# Reshaping a nanobody against a BrnT family toxin

Our target is a BrnT family toxin from Oligoflexus: MQFSWDDSKNKANQEKHGLSFEDVIPVFSDEWSIVRPDPDHTEERWVILGTARYLVVVVAVYSYRDDIIRIISARKATAKERRSYEEK

Our starting binder is a 126-residue nanobody: QVQLVESGGGLVQAGGSLRLSCAVSGRTSSIKVVGWFRQAPGKEREFVAGIRWSDGTTYVADSAKGRFTISRDNAKNSVYLQMDSLKPEDTALYYCAANLLEREGGVYRPERYHYWGQGTQVTVSS

Folding the sequences together gives this model.
Amino acid sequence: MQFSWDDSKNKANQEKHGLSFEDVIPVFSDEWSIVRPDPDHTEERWVILGTARYLVVVVAVYSYRDDIIRIISARKATAKERRSYEEK
Amino acid sequence: QVQLVESGGGLVQAGGSLRLSCAVSGRTSSIKVVGWFRQAPGKEREFVAGIRWSDGTTYVADSAKGRFTISRDNAKNSVYLQMDSLKPEDTALYYCAANLLEREGGVYRPERYHYWGQGTQVTVSS
Repeated sequence: MQFSWDDSKNKANQEKHGLSFEDVIPVFSDEWSIVRPDPDHTEERWVILGTARYLVVVVAVYSYRDDIIRIISARKATAKERRSYEEK
Repeated sequence: QVQLVESGGGLVQAGGSLRLSCAVSGRTSSIKVVGWFRQAPGKEREFVAGIRWSDGTTYVADSAKGRFTISRDNAKNSVYLQMDSLKPEDTALYYCAANLLEREGGVYRPERYHYWGQGTQVTVSS
């Protein structure tokens, strides 16, 4: 599993959310994660809710092509999203 | 970018057999697992069987072991669910689904699947 991202978007994400895309990588190995489509884009995008580095629950937007996961944005999960994830 | 179309559902007597087909098209090189799920009225979707795209490794739910067999035809980009010794409790809407992330624990969980077919009805009469 390979990852990519725009370095400037990663920096902006760290400034806005306190969350680097490197810290998000474990979410894609989380078997309890929840995936859904992210509609209304020219490219196909997905949303994943799962446990990131340091046990932080996050929501990440990504695209997937040719065995490469491109991380587009990430934020910490809201209380409602954490409950949805944990009630599994 | 991936489309899944189920076929082969119908009405069958208890003890009978049925073979479901899932035609997979589009960007199939992205698929890691194809799974079959089922949903009876008033119940949640449950895993039935799955097959790993790369090497054909199969996964079968305890409720289906010994009765159901999943297989793949690479030439046709199709996945099959052979259902033998059918019981009334197998009555459900059967879905095939594609998972783009390779994780063994995630094979069983519908929340890990990216693309879904519209389903095919299986009804087993007593």

The site takes in a target loop around D30 to S33, strands carrying V35, W46, Y62 and Y64, and the acidic turn at D66 and D67. The nanobody meets it mainly through its CDR3 loop, with help from CDR1. Numbering is sequential along each chain, not by an antibody scheme.

Nothing here is measured in a lab: the structures and the effect of each change are computed predictions. We compare each variant with the parent sequence, the best design so far.

## 1. S30N and E111R

In CDR1, S30 rests against the target's Y64. In CDR3, E111 lies on the target's I34 and pairs backbone to backbone with its V35. For this variant, we'd expect stronger binding than the parent's, so both changes carry forward.

R111 keeps those contacts and adds hydrogen bonds to the target's S84, while N30 only grazes the stretch from Y64 to D67. The binder's Q1 loses a hydrogen bond. Arginine's reach and positive charge plausibly suit this acidic target, though we can't divide the credit.

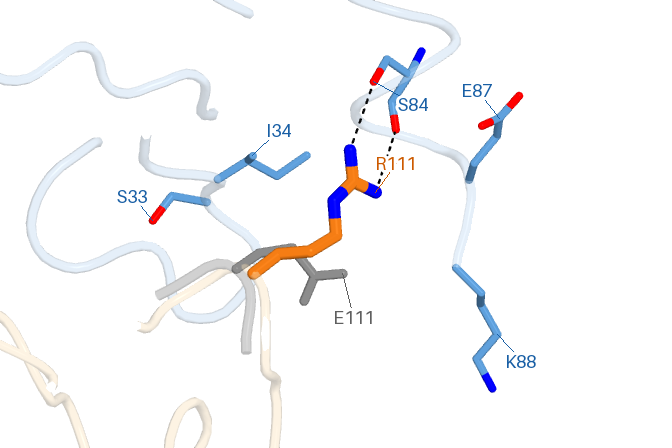
E111R near the target's I34, S84 and K88, with the old side chain gray, the new one orange and target residues blue. Throughout, dashed lines are the polar contacts of just the one model drawn; the text follows the consensus of the predictions, so the two can differ.

## 2. S29D and Y115R

The binder's S29 has no lasting contact, while Y115 hydrogen-bonds to the target's E44 and lies against E44 and W46. The predicted change in binding is a large decrease, and the parent stays.

The variant finds no reliable pose. Losing an aromatic ring beside W46 is one possible cause, and bringing aspartate toward an acidic target is another.

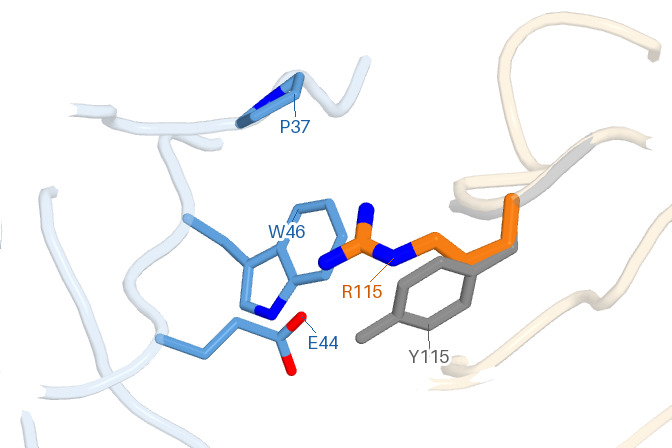
Y115R laid onto the parent's pose, near the target's P37, E44 and W46.

## 3. T57S and R103N

T57, in CDR2, is out of contact, and R103, in CDR3, leans on the target's S29. Given these changes, the variant is expected to surpass the parent, and it takes over.

S57 remains uninvolved, while N103 rests on the target's E31. Nearby, the binder's L100 gains a backbone hydrogen bond to Y64, and L101 reaches F28. A shorter residue at 103 may let the loop settle, although neither change is tested alone.

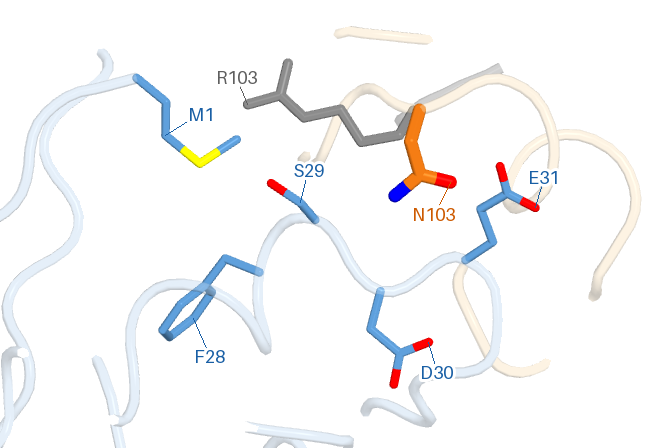
R103N beside the target's F28, S29, D30 and E31.

## 4. P110A

P110 sits between two CDR3 contact residues without engaging the target itself. With alanine here, we get a comparable predicted binder and keep the parent.

A110 makes no contact either, and the binder's L101 lets go of the target's M1. Proline's rigidity seems dispensable here.

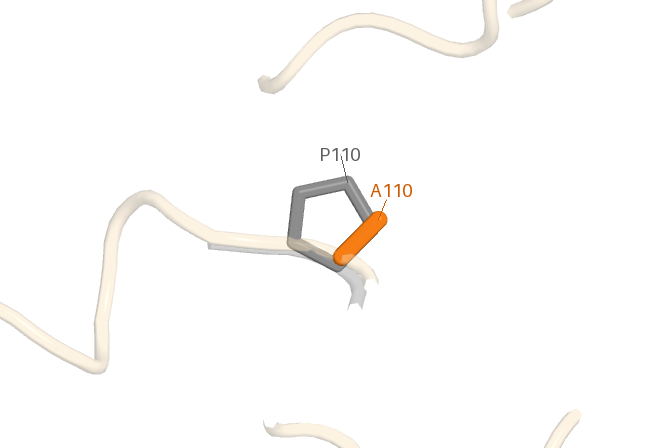
P110A, with no target residue close enough to draw.

## 5. N103K and R111V

N103 touches the target's E31, and R111 lies along its I34 and V35. Together, these changes appear to impair predicted binding severely, and we discard them.

No dependable pose emerges. Valine lacks arginine's reach and charge, while lysine returns a long, positive side chain to 103. Either could be responsible.

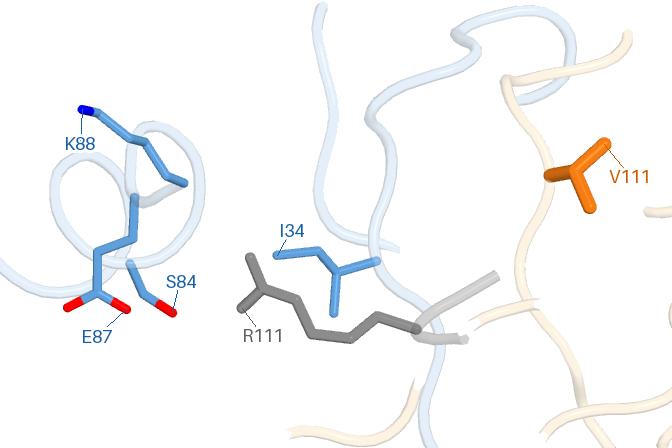
R111V laid onto the parent's pose, near the target's I34, S84, E87 and K88.

## 6. V33T

The binder's V33, in CDR1, makes no consistent contact. Introducing threonine leaves predicted affinity about the same, so the parent stands.

T33 also stays clear of the target. Its shape resembles valine's, which probably explains the tolerance.

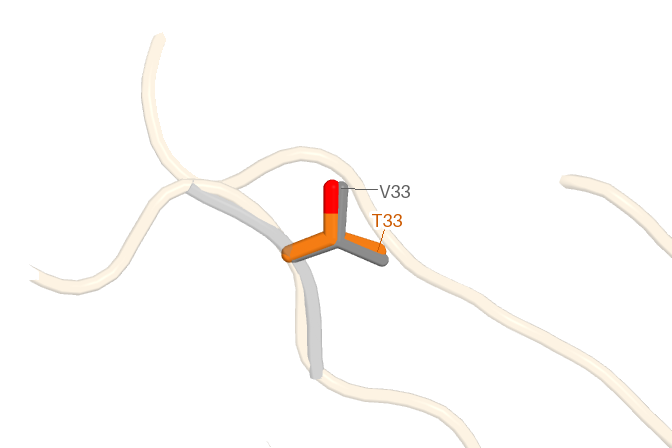
V33T, with no target residue within drawing range.

## 7. N30T and R109Y

In the current parent, N30 hydrogen-bonds to the backbone of the target's D66. R109 lies on the target's W32 and hydrogen-bonds to the backbone from E31 to S33. For this variant, we'd expect much weaker binding, and we set it aside.

T30 loses contact, and L101 slips off the target's M1. Y109 still lies on W32 but makes none of arginine's hydrogen bonds. Polar contacts vanish at both positions, so the cost may be shared.

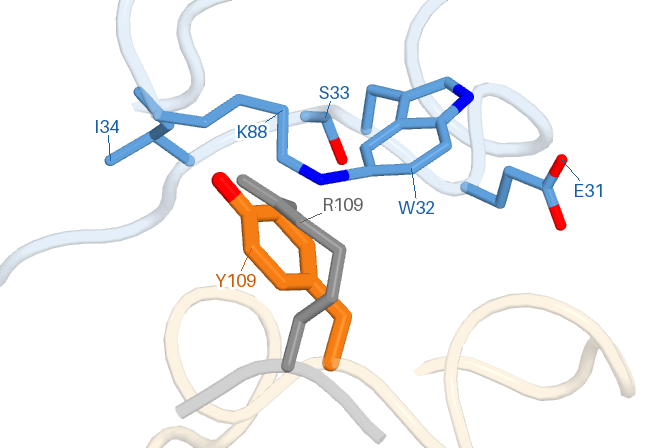
R109Y beside the target's E31, W32, S33 and I34.

## 8. N99L

N99 lies near the start of CDR3 and has no steady partner on the target. The predicted effect of leucine is an increase in binding, and this becomes the parent.

L99 doesn't engage the target either, but L101 trades the target's F28 for Y64 and I69, and R109 gives up hydrogen bonds to E31 and W32. The benefit is probably indirect, with a reshaped loop seating L101 against hydrophobic side chains.

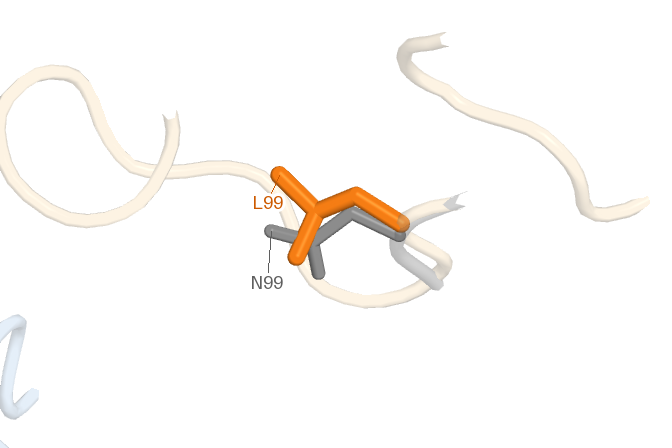
N99L, with no target residue near enough to show.

## 9. R112S

R112, in CDR3, presses against the target's E31 and S33 and hydrogen-bonds to S33. Given serine instead, the variant is expected to fall short of the parent, which we keep.

S112 holds just a hydrogen bond to the S33 backbone. R109 regains backbone bonds to the same loop, evidently without making up the difference. Arginine's bulk and charge likely both count beside the acidic D30 and E31.

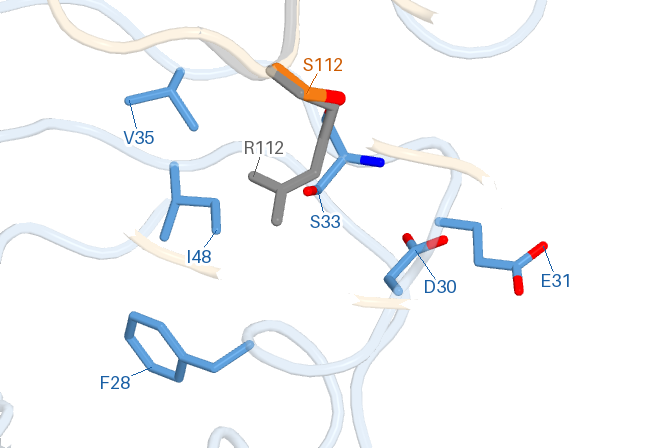
R112S near the target's D30, E31, S33 and V35.

## 10. G106E and R109G

G106, in CDR3, just brushes the target's E31, and R109 now simply rests on its W32. This pair gives a far weaker predicted binder, and neither change survives.

The pose becomes uncertain. Glycine at 109 leaves no side chain to cover W32, and glutamate at 106 could repel E31.

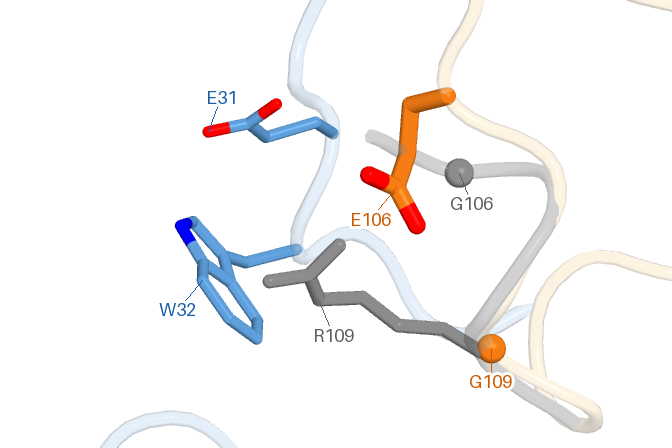
G106E and R109G near the target's E31 and W32.

## 11. G105R and R112K

The binder's G105 skims the target's E31, while R112 holds E31 and S33. These changes appear to weaken predicted binding sharply, so the parent remains.

Yet R105 forms a salt bridge with E31, and K112 keeps similar contacts and adds a hydrogen bond to the D30 backbone. The contacts don't explain the loss. Perhaps the loop needs glycine's flexibility, or lysine can't stand in for arginine's broad, flat tip.

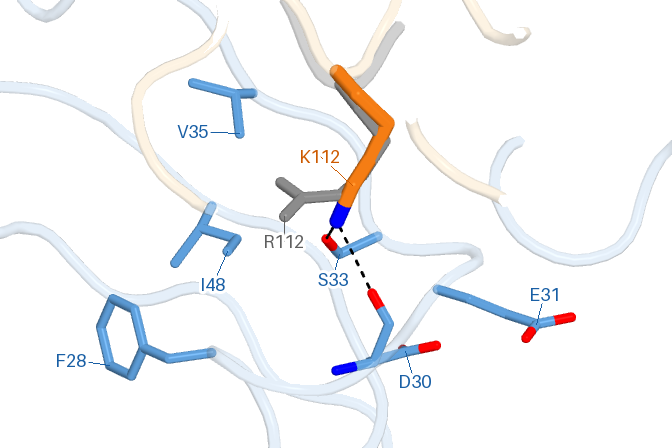
R112K near the target's D30, E31 and S33.

## 12. R27Y and Y115R

R27, in CDR1, sits close to the like charge of the target's R65, and Y115 engages its E44 and W46. Introducing both changes greatly lowers predicted affinity, and we reject them.

Y27 rests on R65 and hydrogen-bonds to D66, while R115 makes a salt bridge with the target's E44 and still touches W46. That all looks favorable. But both variants containing Y115R fare badly, which suggests, without isolating it, that the tyrosine ring matters.

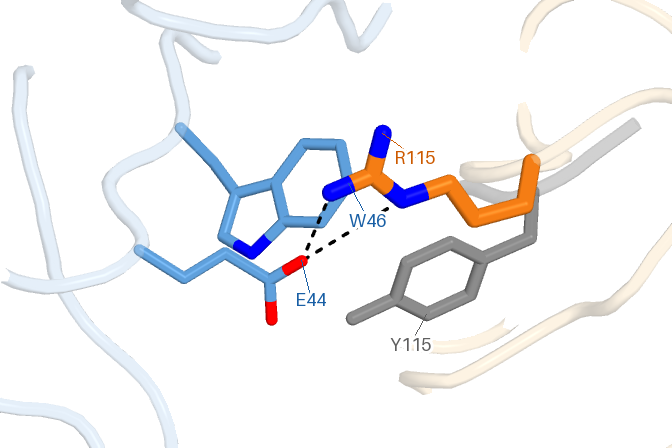
Y115R beside the target's E44 and W46.

## 13. R27E and G105M

Again we start from R27 near the target's R65, and G105 at the edge of its E31. For this variant, we'd expect weaker binding, so the parent is unchanged.

E27 finds no partner, despite being opposite in charge to R65, and M105 lies on E31. R109 recovers its backbone bonds, but N30 and L100 lose theirs to D66 and Y64. That loosening may be the cost, and either change could cause it.

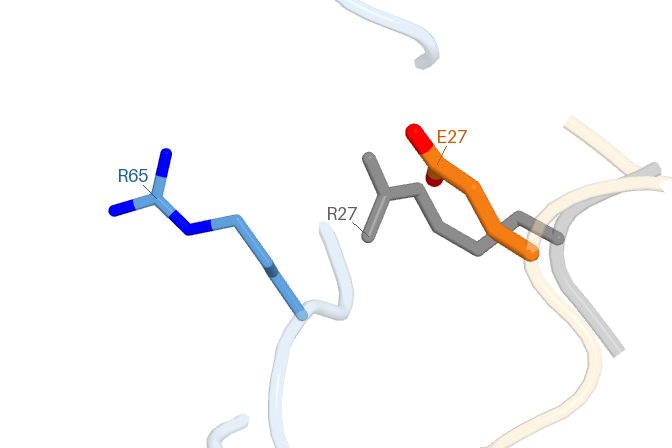
R27E near the target's R65.

## 14. L101I and R112N

L101 nestles among the target's Y62, Y64 and I69, and R112 lies against its E31 and S33. The predicted change in binding is a decrease, and we stay with the parent.

I101 keeps all three partners and adds M1. N112 hydrogen-bonds to S33 and the E31 backbone but loses arginine's packing. That resembles R112S, making 112 the likelier cause.

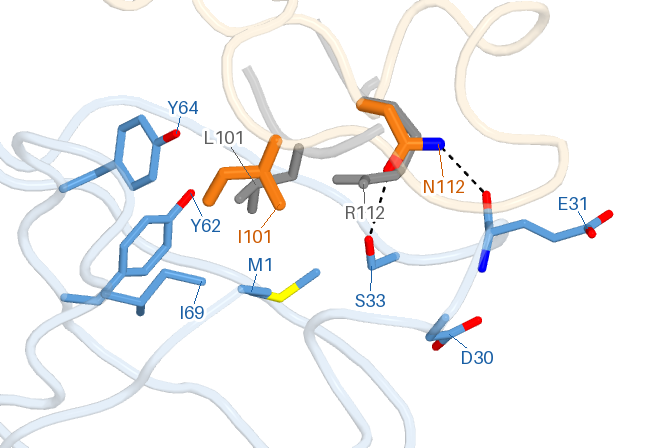
L101I and R112N among the target's E31, S33, Y62, Y64 and I69.

## 15. L100E and G106F

L100 rests on the target's Y64 and makes a backbone hydrogen bond to it, while G106 hardly reaches E31. Given these changes, the variant is expected to fall far short of the parent, and we drop it.

E100 retains both contacts. F106 lies on the target's S29 and E31, and N103 loses its hold on E31. The ring may crowd the loop, and a charge may suit Y64's surface less well than leucine does.

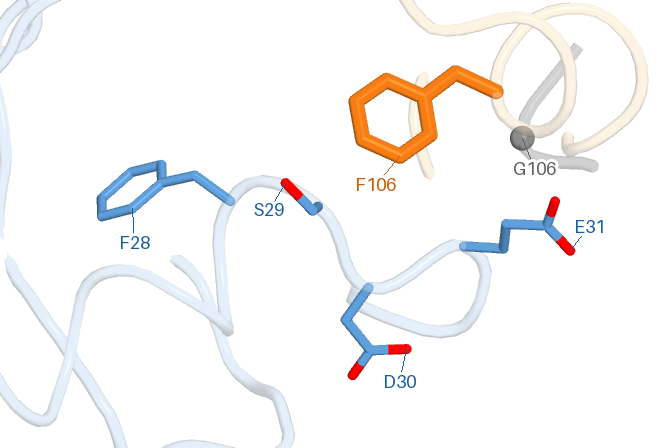
G106F beside the target's F28, S29, D30 and E31.

## 16. G105Y

Here the binder's G105, with its glancing contact to the target's E31, changes alone. The result is a weaker predicted binder, and glycine stays.

Y105 lies against E31, as arginine and methionine do. All three appear in poorer variants, so glycine's small size or backbone freedom probably outweighs the added contact.

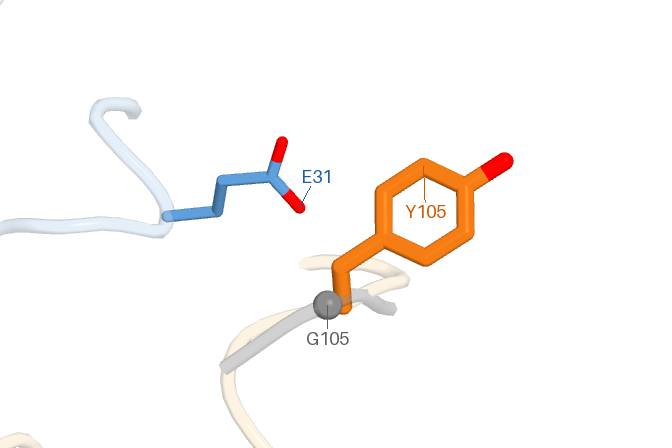
G105Y beside the target's E31.

## 17. R109V

R109's one steady contact in the parent is with the target's W32. Valine here appears to impair predicted binding drastically, and we keep arginine.

No convincing pose remains, and this single change pins the loss on 109. Since the tyrosine and glycine variants also do poorly, the site may need a long, positive side chain against the tryptophan ring.

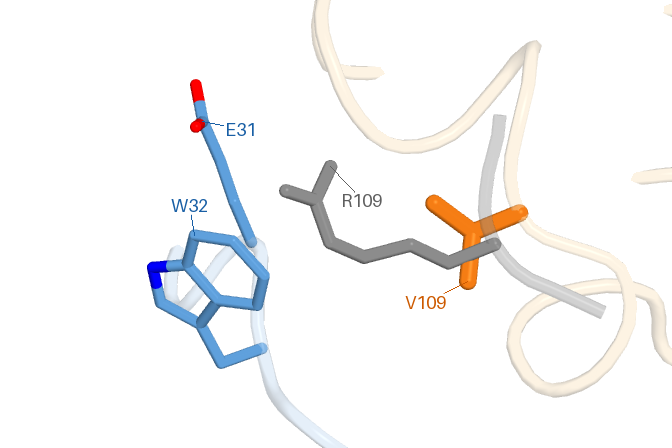
R109V near the target's E31 and W32.

## What this target wants

The best design comes from variant 8 and carries S30N, T57S, N99L, R103N and E111R: QVQLVESGGGLVQAGGSLRLSCAVSGRTSNIKVVGWFRQAPGKEREFVAGIRWSDGSTYVADSAKGRFTISRDNAKNSVYLQMDSLKPEDTALYYCAALLLENEGGVYRPRRYHYWGQGTQVTVSS

Its predicted binding is far better than the starting nanobody's, although confidence in the modelled interface is only moderate.

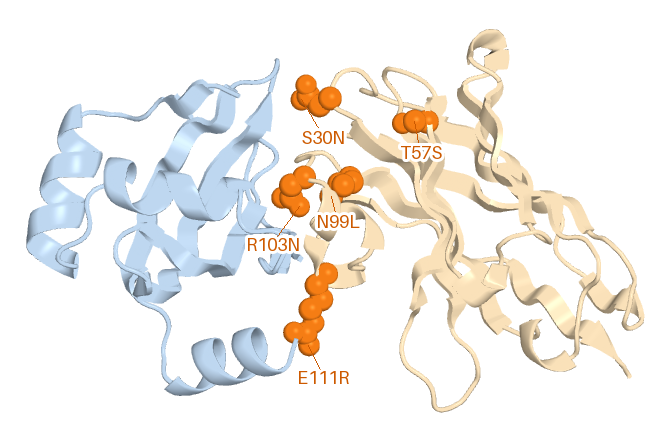
The final complex, with the target pale blue, the binder pale orange and side chains that differ from the start as orange spheres.

The predictions favor an interface carried by CDR3. The clearest preferences are for arginine at 109, against the target's W32, and at 112, against its E31 and S33. Arginine at 111, reaching S84, and asparagine at 103 are also favored, though each arrives with a second change.

For the target's aromatic strands, they favor leucines at 100 and 101 against Y64, apparently supported by leucine at 99, and tyrosine at 115 against W46 and E44. The binder's H114 meets V35, W46 and Y62, and its K32 and framework E44 form salt bridges with the target's D67 and K88, but none of these three is tested. N30 adds a hydrogen bond to D66, while 33 and 110 tolerate the modest changes tried.

The predictions argue against replacing the arginines at 109 and 112, and against side chains at glycine 105 and, less certainly, 106. An added contact, even a salt bridge, is not enough to make a better predicted binder.